Student: The target is a DUF2267 domain-containing protein from Halobacteria: MQYDDVIGEVQHGAQLDSREAALSISRATLTTLSERIQPGEAENLGAQLPEELGRFLEDVDDVERFEFEEFIDRVSERSEVGEDDRADAAFHAQIVMEVVTEAVEPGAIDDVRDQLPTDEGYGDLFELAEQEESPR

The starting binder is a nanobody: QVQLQESGGGLVQAGGSLRLSCTTSGFTSSIIIVSWFRQAPGEEREFVGRILSGGRRPRYADSVKGRFTISRDNAKNTFYLQMNSLKTEDTAVYYCAAKELFSPEWYWGQGTQVTVSS

Predicted complex (target, then binder):
Amino acid sequence: MQYDDVIGEVQHGAQLDSREAALSISRATLTTLSERIQPGEAENLGAQLPEELGRFLEDVDDVERFEFEEFIDRVSERSEVGEDDRADAAFHAQIVMEVVTEAVEPGAIDDVRDQLPTDEGYGDLFELAEQEESPR
Amino acid sequence: QVQLQESGGGLVQAGGSLRLSCTTSGFTSSIIIVSWFRQAPGEEREFVGRILSGGRRPRYADSVKGRFTISRDNAKNTFYLQMNSLKTEDTAVYYCAAKELFSPEWYWGQGTQVTVSS
Repeated sequence: MQYDDVIGEVQHGAQLDSREAALSISRATLTTLSERIQPGEAENLGAQLPEELGRFLEDVDDVERFEFEEFIDRVSERSEVGEDDRADAAFHAQIVMEVVTEAVEPGAIDDVRDQLPTDEGYGDLFELAEQEESPR
Repeated sequence: QVQLQESGGGLVQAGGSLRLSCTTSGFTSSIIIVSWFRQAPGEEREFVGRILSGGRRPRYADSVKGRFTISRDNAKNTFYLQMNSLKTEDTAVYYCAAKELFSPEWYWGQGTQVTVSS
């Protein structure tokens, strides 16, 4: 997928008013992701994205371990779209990851998911939209 | 304590309408999914529909698509199931369930009875 296709899909999926807003949430999400996963996996993912977005996954010197709550706080702080609450930031991050998942080979995403444990809350990043639960 | 409470159930004639409410309290983080399920006597609980935070990406079971609508009151922690063109097959106990951000577990209400008479 080319840059315009990726940003257009993010804008549409997140119901944003502008392509600049779509870029802002994409940058916020990918930059935060690059701080949480190993540089090798970030670089492999970024190489499959348009250069304008893949650059946010490059040049990572430090990797930190943090749970999904901190991930969303970093996304919210970096985003320029004026998200009202953490649920909006989580939705934006999830849409970005959905579009990225469609843009890259499955192996690249599987390697990233392997580094994002569900018991640290990262299941919300990938599986938010299609939940159907049996009764308790 | 997290609580969900359904209300608005009752007896209604086929072809009629009814609106159920799900009032939420005690959540420490945002609710990101609200779902409605129903269970008729002797049957398994079945999915009715759900929405994401902000009313986004609605999804409905085929059996209710076009007749039921889920919405929320942004000023209050209340979610609605609007049921139109009711059929006797819609008779069931209706449950709301919610997923809280950063929690792996779902929270469930006690249910409200809907009975559709011919």

Tutor: The structures and effects we discuss are computed predictions, unverified by measurement.

Student: Numbering sequentially along each chain, is mutating the binder's serine 53 to glutamine likely to make it stickier?

Tutor: No, likely less sticky. Ser53, in CDR2, only grazes the target's Ala87. A longer side chain may fit poorly, but the variant has no reliable pose to show why.

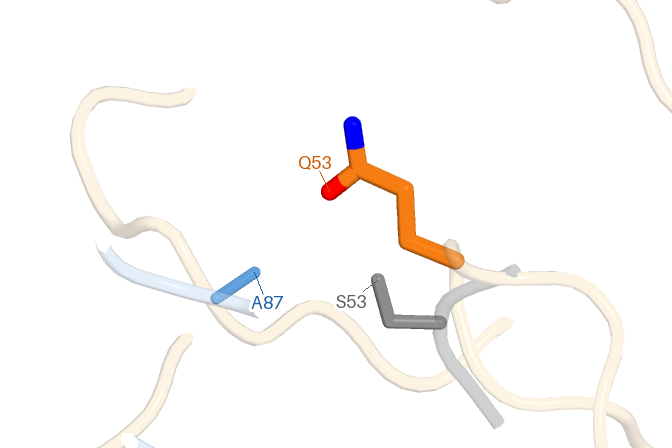
Serine 53 (gray) to glutamine (orange), overlaid on the baseline pose beside target Ala87 (blue). Throughout, dashed lines are the polar contacts of just the one model drawn; the description keeps to bonds found in a majority of the models.

Student: Does the isoleucine 33 to histidine variant retain less affinity than the baseline?

Tutor: Yes, it is predicted to retain less. Ile33, in CDR1, rests against the target's Leu128. A polar ring may suit that leucine less, though the variant's placement is uncertain.

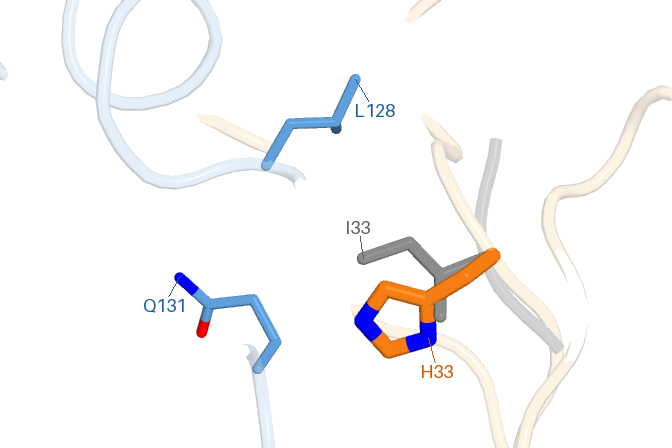
Isoleucine 33 to histidine, overlaid near target Leu128 and Gln131.

Student: Do serine 53 to histidine and arginine 56 to glutamine compromise binding?

Tutor: No, predicted binding roughly matches the baseline, which stays. In CDR2, His53 meets the target's Ala87 and hydrogen-bonds to Asp88. Gln56 still touches target Phe91 but loses arginine's Gln15 contact and Asp88 salt bridge. Gain and loss may cancel.

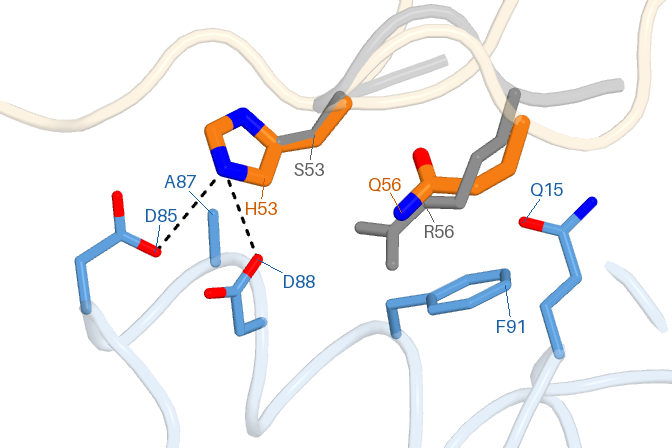
Serine 53 to histidine and arginine 56 to glutamine, with target Ala87, Asp88 and Phe91.

Student: True or false: arginine 56 to lysine would favor binding.

Tutor: False; it is predicted to disfavor binding. Lysine keeps the charge that pairs with target Asp88, yet no dependable pose emerges, leaving the loss unexplained.

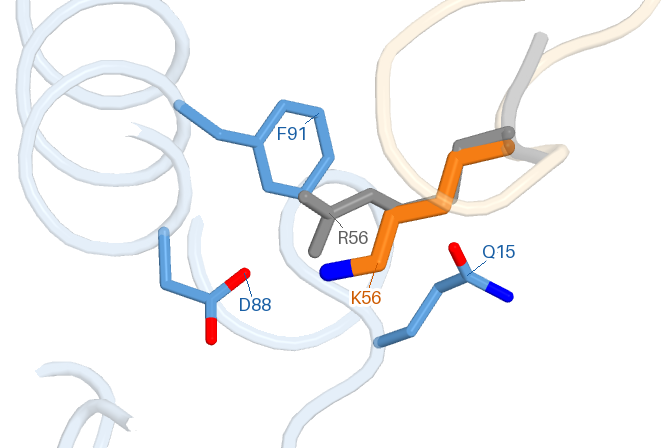
Arginine 56 to lysine, with target Gln15, Asp88 and Phe91.

Student: Are serine 30 to lysine and leucine 101 to tryptophan likely to make the binder stickier?

Tutor: No, likely far less sticky. Ser30 only brushes the target's Asp85 and Ala87, while Leu101, in CDR3, sits against its helical Arg86 and Ala90. Tryptophan may be too bulky there, but the pose is uncertain and either mutation could be responsible.

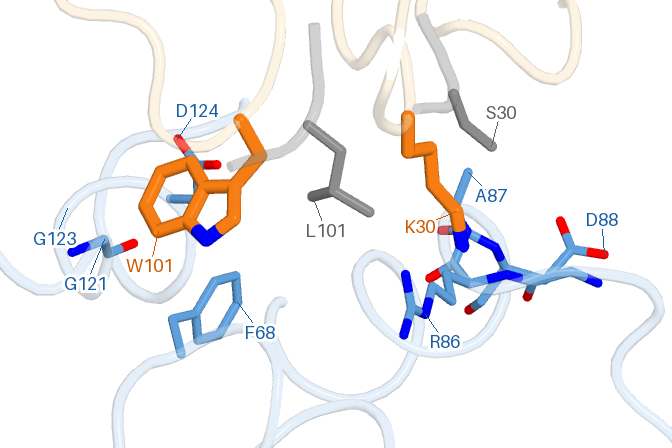
Serine 30 to lysine and leucine 101 to tryptophan, overlaid near target Asp85, Arg86 and Ala87.

Student: With isoleucine 33 to tyrosine and serine 53 to alanine, does the binder retain less affinity?

Tutor: Yes, predicted affinity falls. The mutations put a larger ring beside target Leu128 and remove a hydroxyl near Ala87. Without a trustworthy pose, the cause stays open.

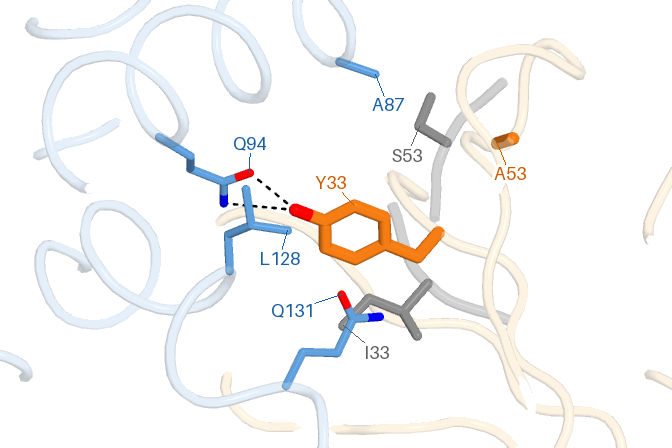
Isoleucine 33 to tyrosine and serine 53 to alanine, with target Ala87 and Leu128.

Student: Do leucine 52 to tyrosine and phenylalanine 102 to asparagine compromise binding?

Tutor: Yes, severely, in the prediction. Leu52 contacts the target's Phe91 and Ala129, and Phe102 nestles among its Phe68, Glu69, Ile72 and Arg86. Small, polar asparagine probably cannot replace that aromatic packing, although tyrosine may also hurt. The variant cannot be placed reliably.

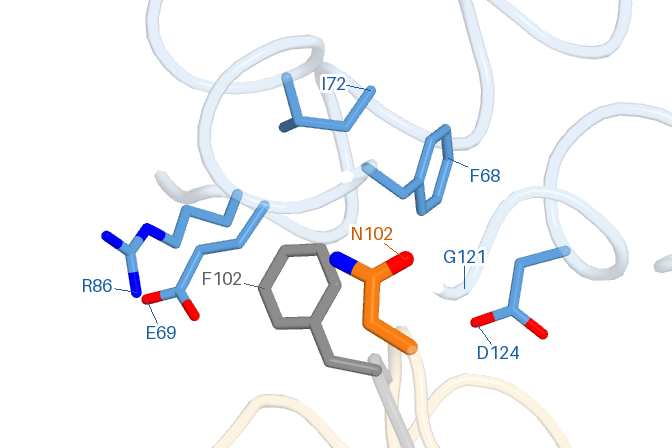
Phenylalanine 102 to asparagine, overlaid near target Phe68, Glu69, Ile72 and Arg86.

Student: True or false: isoleucine 33 to leucine with lysine 99 to histidine would favor binding.

Tutor: False; predicted binding is much weaker. Lys99, in CDR3, forms a salt bridge with target Asp124, which mostly neutral histidine would probably lose. Leucine also changes the shape facing target Leu128. No clear pose confirms either explanation.

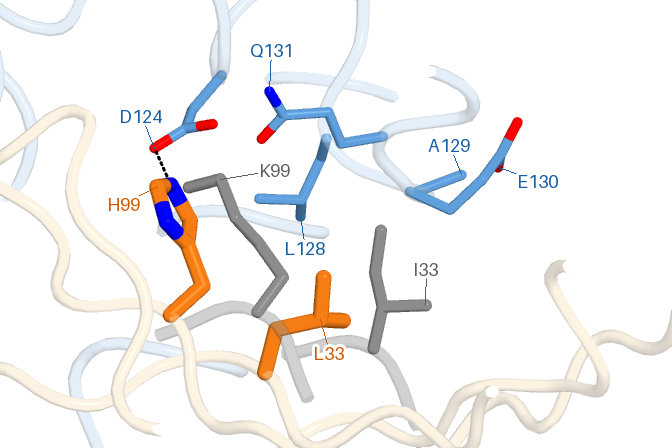
Isoleucine 33 to leucine and lysine 99 to histidine, with target Asp124 and Leu128.

Student: Are isoleucine 32 to histidine and arginine 57 to serine likely to make it stickier?

Tutor: No, likely much less sticky. Ile32 lies against the target's Ala87 and Leu128, while Arg57 lies along its Phe91 and Ile95 and pairs with Glu98. Histidine adds polarity, and serine lacks arginine's reach and charge. Either could matter, but the new contacts are uncertain.

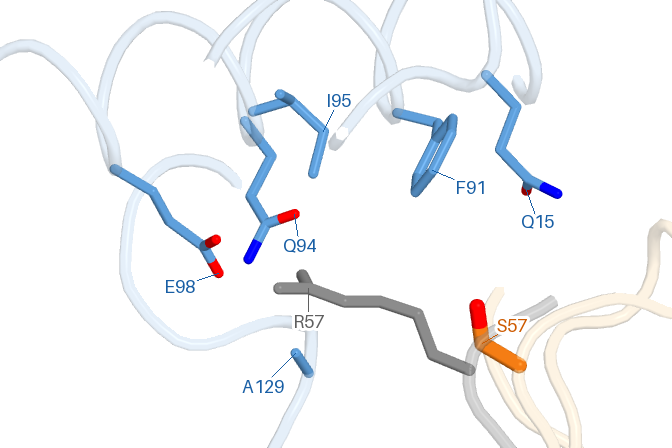
Arginine 57 to serine, overlaid near target Phe91, Ile95 and Glu98.

Student: Does a variant with arginine 50 to methionine and arginine 56 to glycine retain less affinity?

Tutor: No, it is predicted to hold more, and becomes the baseline. Arg50, in CDR2, hydrogen-bonds to the target's Ala129 backbone and pairs with Glu130; Met50 instead leans on its Leu128 and Gln131. Gly56 gives up the salt bridge to target Asp88 and only skims Gly13, Gln15 and Phe91. The pose shifts, so the gain may reflect a better overall fit, and neither mutation earns sole credit.

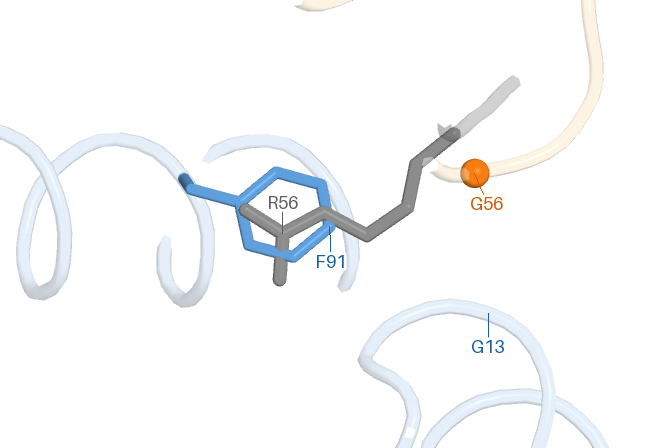
Arginine 56 to glycine, with the old binder overlaid on the new pose near target Gly13 and Phe91.

Student: Does glycine 54 to arginine compromise binding relative to that baseline?

Tutor: No, it's a predicted improvement, and is kept. This CDR2 position retains its backbone hydrogen bond to the target's Gln15, adds salt bridges to Asp85 and Asp88, and settles against Ala87 and Phe91. A long, positively tipped side chain seems to suit this mix of acidic and nonpolar surface. The binder's Ser29 also gains a hydrogen bond to target Asp85.

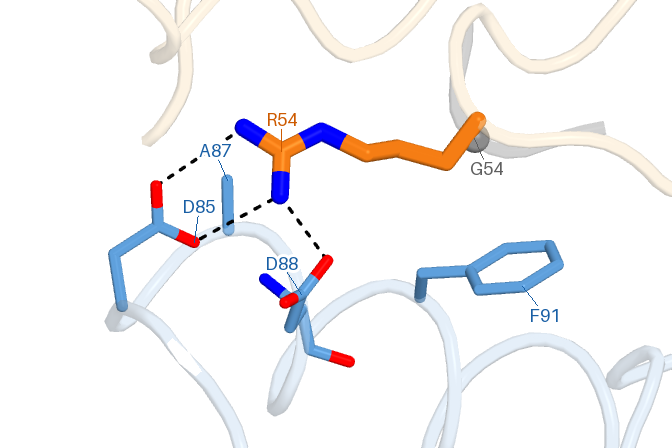
Glycine 54 to arginine, with target Asp85, Ala87, Asp88 and Phe91.

Student: True or false: isoleucine 33 to tyrosine with serine 103 to valine would favor binding.

Tutor: True, as modelled, and both carry forward. Ile33 now only grazes the target's Glu127, whereas Tyr33 contacts its Asp124 and Leu128 and hydrogen-bonds to the Gly123 and Asp124 backbone. Binder position 103 makes no lasting contact either way, so tyrosine is the likelier contributor, though this trial doesn't isolate it. Its earlier poor showing may reflect the old pose or the accompanying mutation.

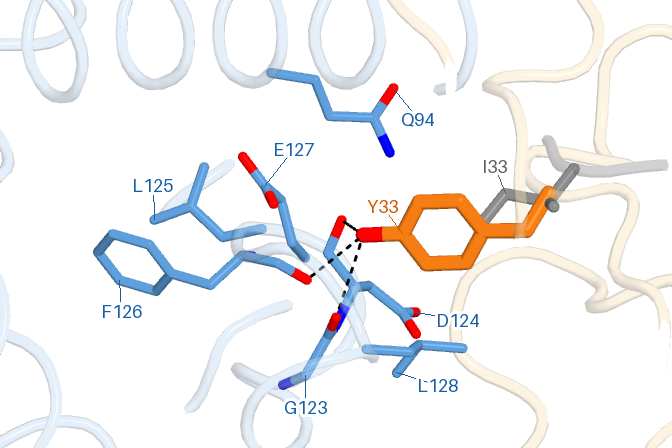
Isoleucine 33 to tyrosine, with target Gly123, Asp124, Glu127 and Leu128.

Student: Is glutamate 100 to isoleucine likely to make the binder stickier?

Tutor: No, likely less sticky. Either residue at this CDR3 position merely brushes target Asp124, so direct contacts don't explain it. The effect may be indirect: Ser29 and Arg54 lose hydrogen bonds to the target's Asp85 and Ala87, although Arg54 gains other contacts.

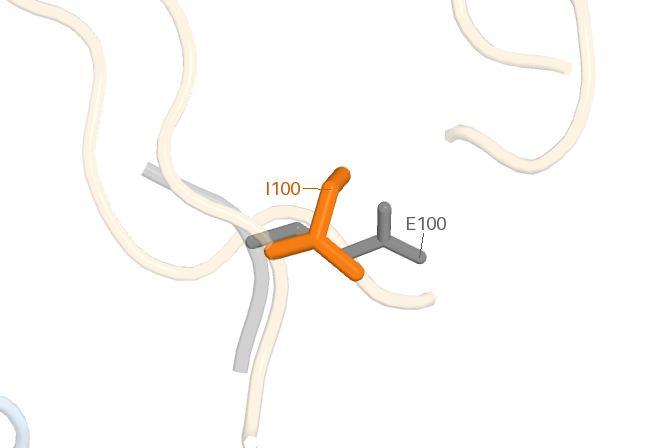
Glutamate 100 to isoleucine, with no target residue close enough to draw.

Student: With serine 30 to aspartate and methionine 50 to arginine, does it retain less affinity?

Tutor: No, predicted affinity is about the same, and the baseline stays. Position 30 grazes target Ala87 either way. Met50 rests on the target's Glu127 and Leu128, whereas Arg50 hardly reaches Glu98 and Glu127. Added contacts from the binder's Arg45 and Arg54 may compensate, and methionine appears dispensable.

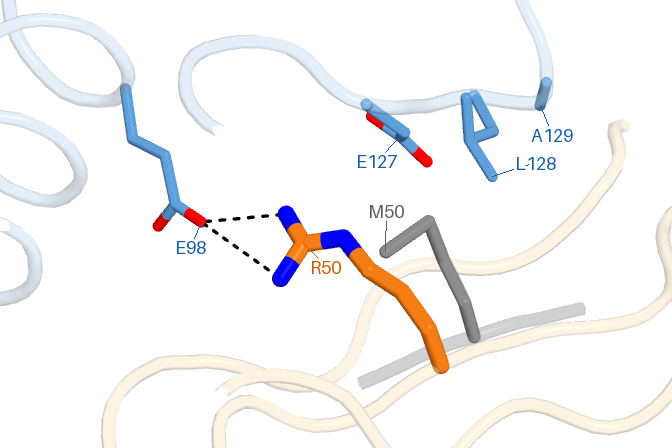
Methionine 50 to arginine, with target Glu98, Glu127 and Leu128.

Student: Do serine 53 to alanine and tryptophan 106 to aspartate compromise binding?

Tutor: Yes, they are predicted to. Position 53 has no stable contact before or after. Trp106, in CDR3, skims target Pro135, and Asp106 skims Arg136. The cost may lie elsewhere, since Tyr33 loses its hold on target Asp124 and Ser29 its bond to Asp85.

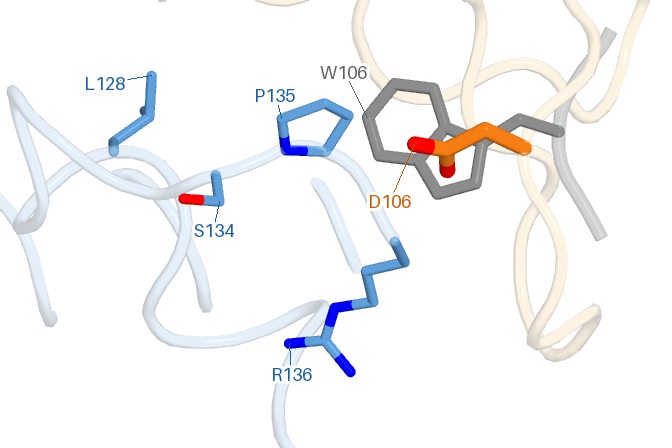
Tryptophan 106 to aspartate, with target Pro135 and Arg136.

Student: Which design comes out best overall?

Tutor: The one combining isoleucine 33 to tyrosine, arginine 50 to methionine, glycine 54 to arginine, arginine 56 to glycine and serine 103 to valine: QVQLQESGGGLVQAGGSLRLSCTTSGFTSSIIYVSWFRQAPGEEREFVGMILSRGGRPRYADSVKGRFTISRDNAKNTFYLQMNSLKTEDTAVYYCAAKELFVPEWYWGQGTQVTVSS

Its predicted binding is far better than the starting design's, with moderate confidence in the interface.

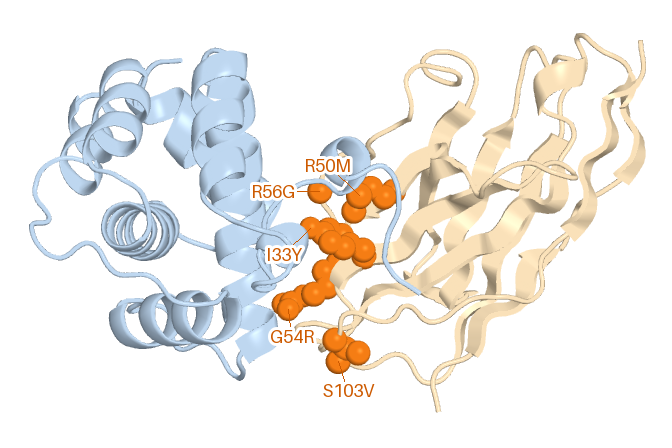
The final complex, with the target pale blue, the binder pale orange and mutated side chains as orange spheres.

Student: What does this target want from a binder?

Tutor: The predictions favor positive charges that reach its acidic residues: Arg54 to target Asp88, Arg57 to Glu9 and Glu102, and Lys99 to Asp124. Placement seems to matter more than total charge, since one improvement removes two arginines.

They also favor nonpolar side chains against its helices: Leu52 by target Phe91 and Ile95, Leu101 by Ala87 and Ala90, and Phe102 by Phe68 and Ile72. In the shifted pose, with glycine at 56, tyrosine at 33 supplies both packing and hydrogen bonds to the target's backbone.

They caution against polar replacements at binder positions 32 and 102, bulky rings at 52 and 101, and losing the charge at 57 or 99, though all that evidence comes from paired mutations. They also favor glutamate over isoleucine at 100, so even a position with little direct contact may not be free to change.